# Nanobody substitutions against bacterial ribosomal protein bL17

The nanobody covers a mostly helical surface of bL17, a protein of the bacterial large ribosomal subunit. Exposed phenylalanines sit there among basic and polar side chains, next to a short stretch of loop. No binding measurements enter this account, and every structure and outcome is a prediction.

Target sequence: MRHKHGYRKLNRTSSHRKALLKNLAIAIINEERIETTLPKAKTLRSYVEKLVTKARVGDFNAHRAIFQYLQDKEATKKLLNEIAPKFVGVNGGYTRVIKTRLRRGDASQMAFIEFVK

Starting nanobody: QVQLQESGGGLVQAGGSLRLSCAASGTLSRFGDVGWYRQAPGKERELVAGIFLDDIEFYADSVKSRFTISRDNAKNTVYLQMNSLKPEDTAVYYCAAMRPGDSSHIYWGQGTQVTVSS

Numbering is sequential along each chain and follows no antibody scheme. All substitutions are in the binder, and each round is made from and compared with the running best.

At the start, binder Y37, L47, F52, M98 and I106 gather around target F60. The binder's CDR2 loop reaches target H63, F67, K73, K77, L80 and N81, while CDR1 and CDR3 meet target R64.

## Round 1: V34A, L53I, E57R

Binder V34 grazes target F60, L53 lies against target F67 with a backbone hydrogen bond to target K73, and E57 makes a backbone hydrogen bond to target N81. With all three replaced, the nanobody is predicted to bind far more weakly, and the starting design stays. No reliable pose emerges. An arginine near this basic surface may be unfavorable, but its effect cannot be separated from the others.

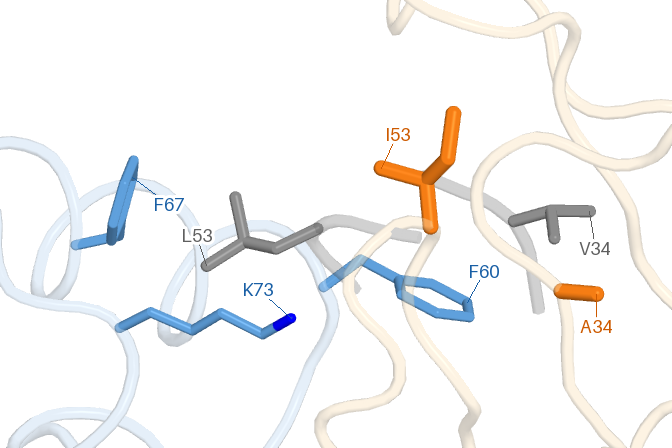
Binder L53I and V34A with target F60, F67 and K73; in the close-ups, old side chains are gray, new ones orange and target residues blue. Dashes in these pictures mark polar contacts in a single prediction; the text follows the consensus of the predictions, so the two can differ.

## Round 2: D33I

In CDR1, D33 rests against target R64 and forms a salt bridge with it. The isoleucine variant is predicted to bind more tightly and becomes the running best. I33 packs against target F60, while binder F52 shifts from F60 to target R64 and F67. Binder M98 gains target N61, and S103 stops packing against R64. Covering the aromatic ring with a hydrophobic side chain, together with this repacking, seems to outweigh the lost salt bridge.

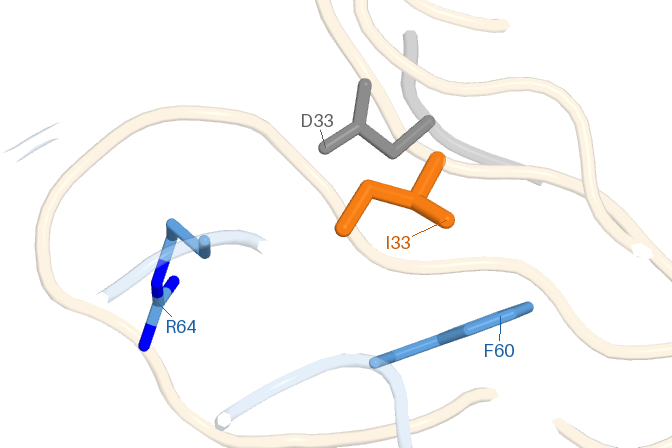
Binder D33I with target F60 and R64.

## Round 3: L53I, M98L, D102G

Binder L53 contacts target F67 and K73, M98 lies across target F60, N61 and R64, and D102 brushes target R64 and Q68. Much weaker binding is predicted, so the D33I design is retained. The variant has no dependable placement. Altered packing and a lost negative charge near R64 are both possible causes.

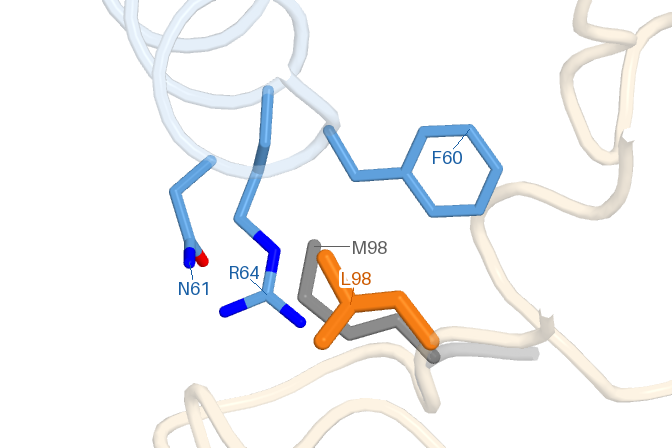
Binder M98L with target F60, N61 and R64.

## Round 4: G35R

Binder G35 makes only glancing contact with target F60. Arginine here is predicted to bind far more weakly and is discarded. Although no trustworthy pose is available, crowding is a likely explanation: a long, charged side chain replaces the smallest residue just where the target's ring nestles into the binder.

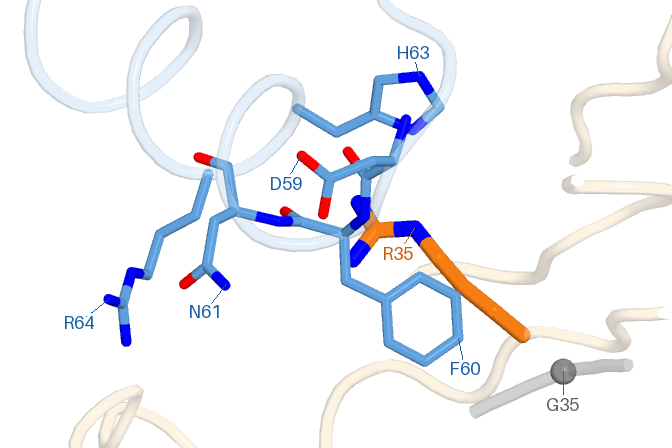
Binder G35R laid onto the earlier design's pose, with target D59, F60, N61, H63 and R64.

## Round 5: F52M, G101M, S103R

Binder F52 packs against target H63, R64 and F67, and both G101 and S103 form backbone hydrogen bonds to R64. The combination is predicted to bind much more weakly, leaving the running best unchanged. Its position on the target is unresolved. Removing an aromatic ring while adding bulk and positive charge near R64 could disturb this area in several ways.

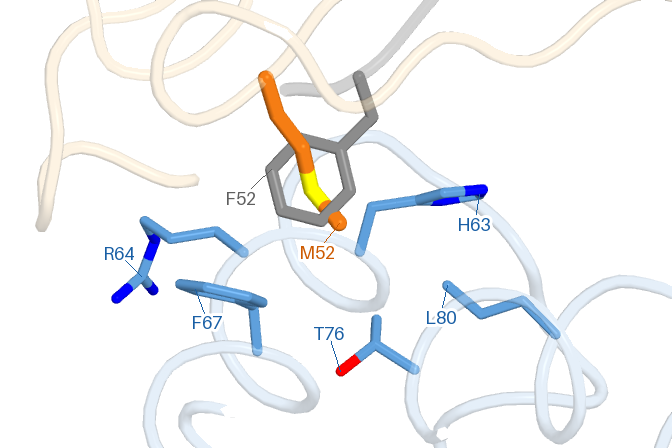
Binder F52M with target H63, R64, F67, T76 and L80.

## Round 6: L53I, M98L, H105R

L53 and M98 hold the contacts described in round 3, whereas binder H105 has no stable target partner. This variant is predicted to bind more weakly and is set aside.

I53 keeps target F67 but loses both the packing and the backbone hydrogen bond with target K73. L98 preserves the methionine's contacts, and R105 finds no steady partner. Binder I33 gains target R64 and F58 gains target F60, while L47 leaves target D59. Losing K73 may contribute, though no substitution is isolated.

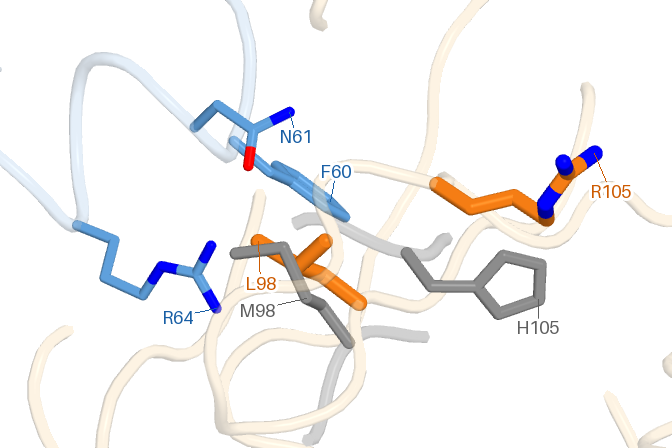
Binder M98L and H105R with target F60, N61 and R64.

## Round 7: A96D

At the base of CDR3, binder A96 sits against target F60. Predicted binding is far weaker with aspartate, and alanine stays. No credible pose results. The substitution probably forces a carboxylate into a tight, nonpolar space, where it would give up water without gaining a charged partner.

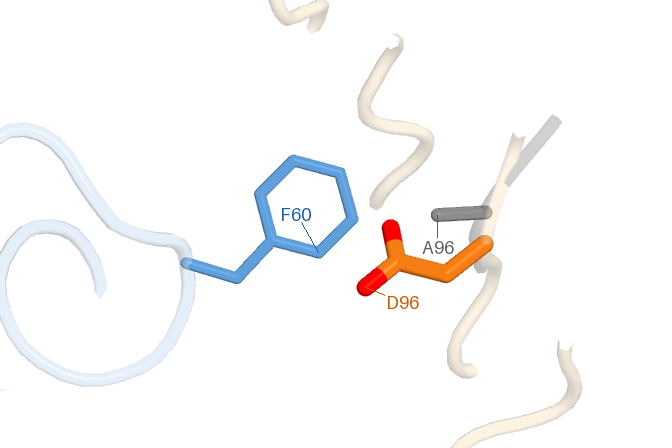
Binder A96D laid onto the earlier design's pose, with target F60.

## Round 8: V34T, L53I, I106V

Binder V34 lightly touches target F60, I106 skims target F60 and N61, and L53 meets target F67 and K73. Together the substitutions are predicted to bind far more weakly, and none is kept. The complex cannot be modelled with confidence, and the earlier contacts do not explain so large a loss from such modest changes.

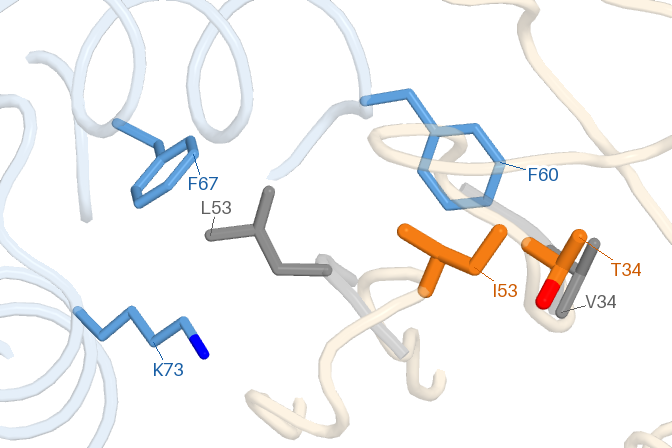
Binder L53I and V34T with target F60, F67 and K73.

## Round 9: F52E

The ring of binder F52 spans target H63, R64 and F67. With glutamate in its place, the nanobody is predicted to bind much more weakly, so F52 remains. The variant lacks a reliable pose. Glutamate could in principle pair with R64, but this position appears to need a broad hydrophobic face more than a complementary charge.

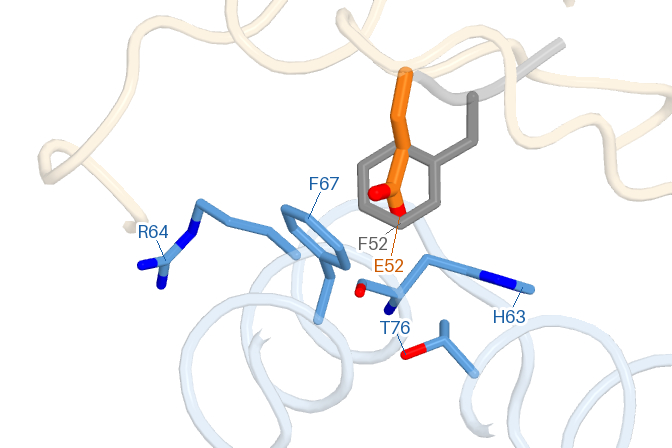
Binder F52E with target H63, R64, F67 and T76.

## Round 10: I56V, G101D, D102G

Binder I56 leans on target K73 and K77. G101 forms a backbone hydrogen bond to target R64, and D102 grazes target R64 and Q68. The prediction is weaker binding, and the running best stands.

V56 still reaches both lysines, and binder F58 gains target F60. The backbone bond to R64 passes to G102, while D101 makes only slight contact with the arginine. Valine's smaller surface or a less favorable CDR3 shape may be responsible, but the contacts do not settle it.

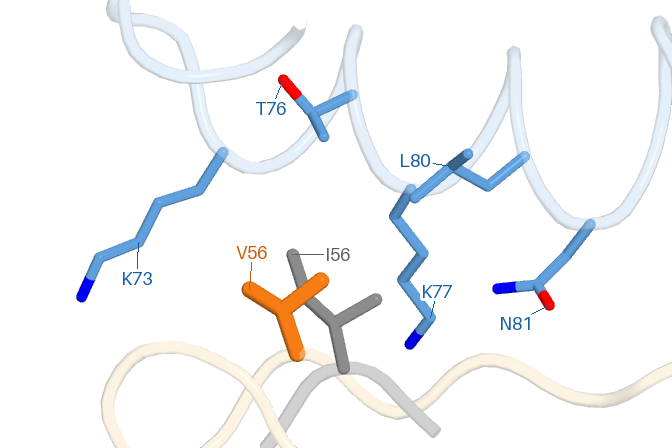
Binder I56V with target K73, T76, K77, L80 and N81.

## Round 11: L53N, A97V, S103T

Binder L53 engages target F67 and K73, A97 just reaches target F60, and S103 has a backbone hydrogen bond to target R64. This set is predicted to bind far more weakly and is dropped. No convincing pose is found. Asparagine may suit F67 poorly, or the two new β-branched residues may strain CDR3.

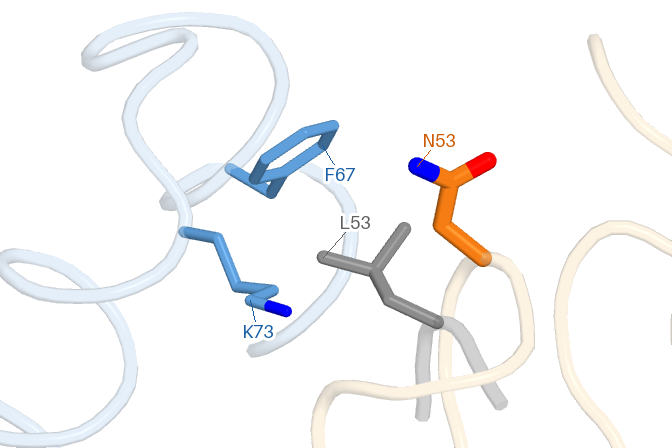
Binder L53N with target F67 and K73.

## Round 12: F58M, S103G, I106P

Binder F58 rests on target H63, S103 makes its backbone bond to target R64, and I106 lies at the edge of target F60 and N61. Binding is predicted to be much weaker, so the D33I design continues. With the placement uncertain, either the lost ring or a CDR3 backbone reshaped by glycine and proline could be the cause.

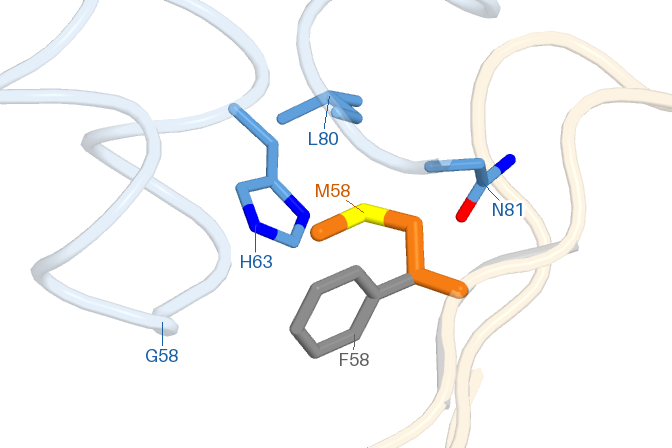
Binder F58M laid onto the earlier design's pose, with target G58, H63, L80 and N81.

## Round 13: G32D, E57I, P100R

Neither binder G32 nor P100 touches the target consistently, and E57 forms a backbone hydrogen bond to target N81. The variant is predicted to bind more tightly, and all three substitutions enter the running best.

D32 makes a salt bridge with target R64, I57 preserves the backbone bond to N81, and R100 only brushes R64. Binder F58 gains target F60, while G101 loses its bond to R64. The salt bridge is a plausible benefit, restoring the pairing given up in round 2 without sacrificing I33, but it is not tested alone.

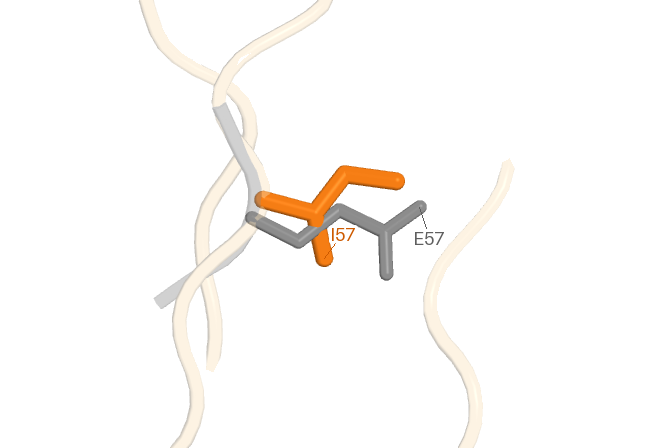
Binder E57I, with no target residue close enough to be drawn.

## Round 14: V34T, M98L, R99P

Binder V34 grazes target F60, M98 covers target F60, N61 and R64, and R99 has a backbone hydrogen bond to R64. Tighter binding is predicted, making this the new running best.

Each new residue keeps its predecessor's contacts. Binder D32 and I33 now pack against target R64 and L47 against target H63, while L53 releases target F67 and K73. Proline may steady CDR3, and it removes a positive charge near R64, though the credit cannot be assigned. V34T and M98L also appeared in variants with weaker predicted binding, so those results do not rule out either one.

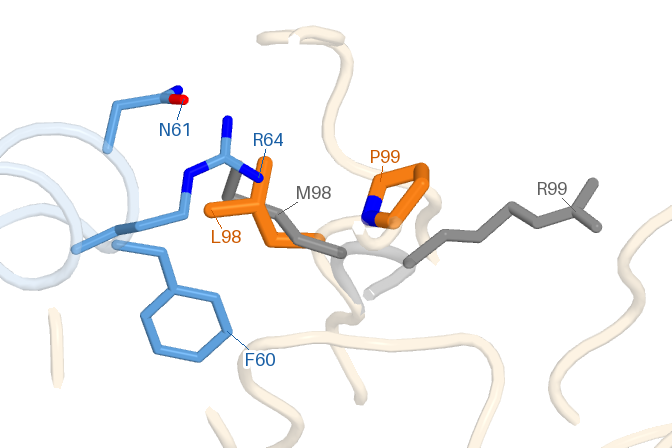
Binder M98L and R99P with target F60, N61 and R64.

## Round 15: I56V, D102L, S104G

Binder I56 now packs against target F67, K73, T76 and K77. D102 lightly touches target R64, and S104 forms a backbone hydrogen bond to target N61. The result is predicted to bind more weakly, and the round 14 design stays.

V56 retains the lysines but loses F67 and T76, and binder L47 loses target H63. L102 and G104 keep the earlier contacts. Valine may be too short for this site, which would also fit round 10, although other substitutions accompany it both times.

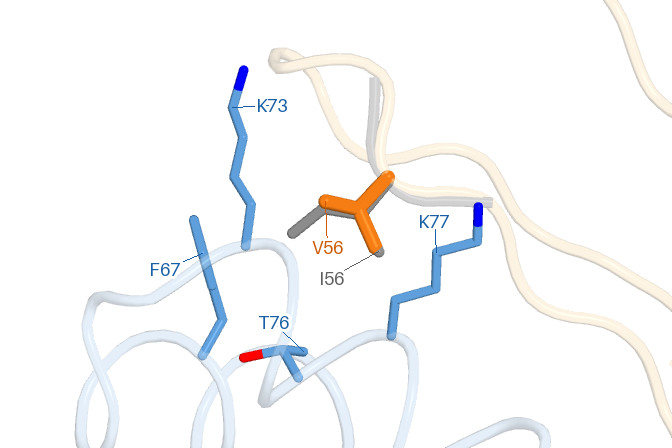
Binder I56V with target F67, K73, T76 and K77.

## Round 16: F52L, Y59Q, P99W

Binder F52 spans target H63, R64 and F67, while Y59 and P99 make backbone hydrogen bonds to target N81 and R64, respectively. This variant is predicted to bind far more weakly and is not carried forward.

L52 reaches only F67, Q59 scarcely meets N81, and W99 keeps the bond to R64. Binder L47 loses target H63 and D54 loses F67, while L53 regains F67 and D55 forms a salt bridge with target K73. Reduced coverage at position 52 is a likely contributor, consistent with rounds 5 and 9.

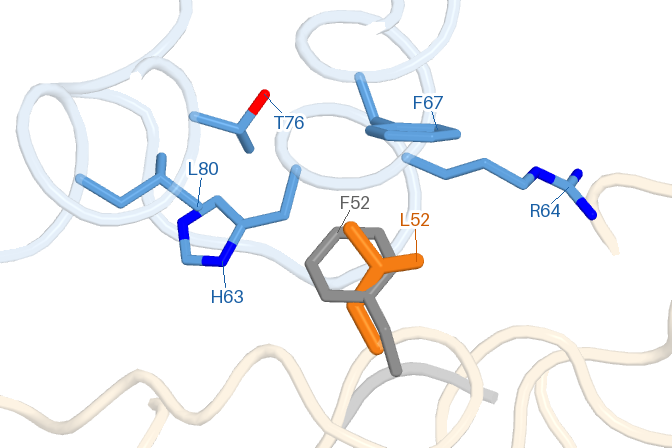
Binder F52L with target H63, R64, F67, T76 and L80.

## Round 17: I33L, D54N, F58L

Binder I33 packs against target F60 and R64, and F58 against target F60, H63 and L80. D54 touches target F67 and has a backbone hydrogen bond to target K73. Much weaker binding is predicted, and the running best is retained.

L33 keeps both partners, but L58 loses F60, and N54 loses F67 while keeping its bond. Binder L47 also leaves H63, and Y59 loses its bond to target N81. The losses suggest that CDR2 sits less snugly, without identifying a single cause.

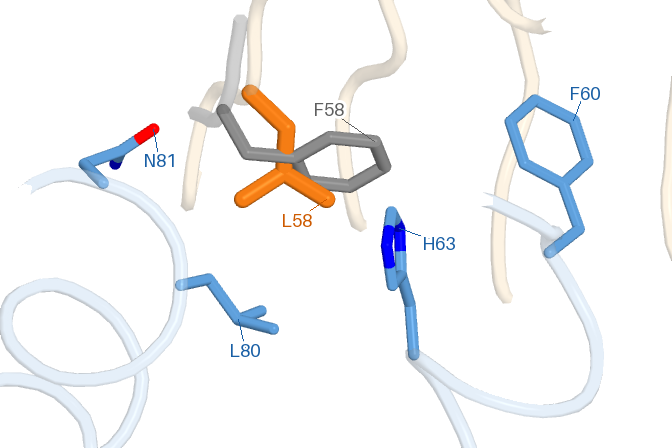
Binder F58L with target F60, H63, L80 and N81.

## What the predictions favor on this surface

The best design overall comes from round 14 and carries G32D, D33I, V34T, E57I, M98L, R99P and P100R. It is predicted to bind far more tightly than the starting nanobody, with a confidently modelled interface.

Final nanobody: QVQLQESGGGLVQAGGSLRLSCAASGTLSRFDITGWYRQAPGKERELVAGIFLDDIIFYADSVKSRFTISRDNAKNTVYLQMNSLKPEDTAVYYCAALPRGDSSHIYWGQGTQVTVSS

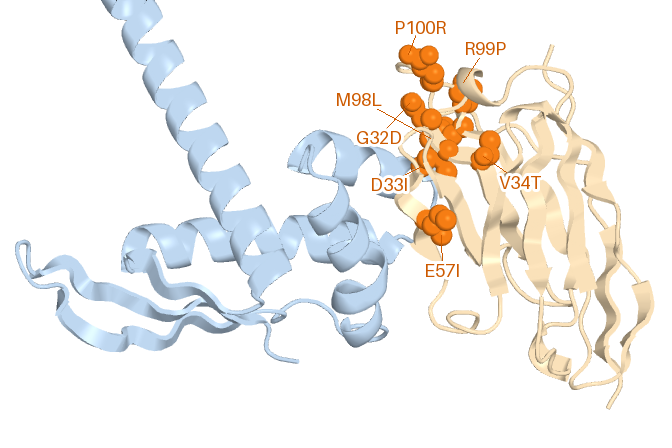
The final complex, with the target pale blue, the binder pale orange and side chains that differ from the start as orange spheres.

The predictions favor a close, largely nonpolar pocket for target F60, lined by binder I33, Y37, L47, F58, A96 and L98, with Y37 also hydrogen bonding to the backbone of F60. Isoleucine at 33 is the only improvement demonstrated in isolation. Target R64 appears best served by an acidic partner at binder position 32, hydrophobic packing alongside, and backbone hydrogen bonds from P99, G101 and S103.

In CDR2, the favored side chains are phenylalanine at 52, across target H63, R64 and F67, phenylalanine at 58, against target F60, H63 and L80, and isoleucine at 56, toward target F67, K73, T76 and K77. Backbone bonds from binder D54 to target K73, and from I57 and Y59 to target N81, complete this edge.

The clearest things to avoid are large or charged replacements for binder G35 and A96, and an acidic residue at 52. On the weaker evidence of combined substitutions, the predictions also disfavor shortening I56 or exchanging either CDR2 phenylalanine for an aliphatic side chain.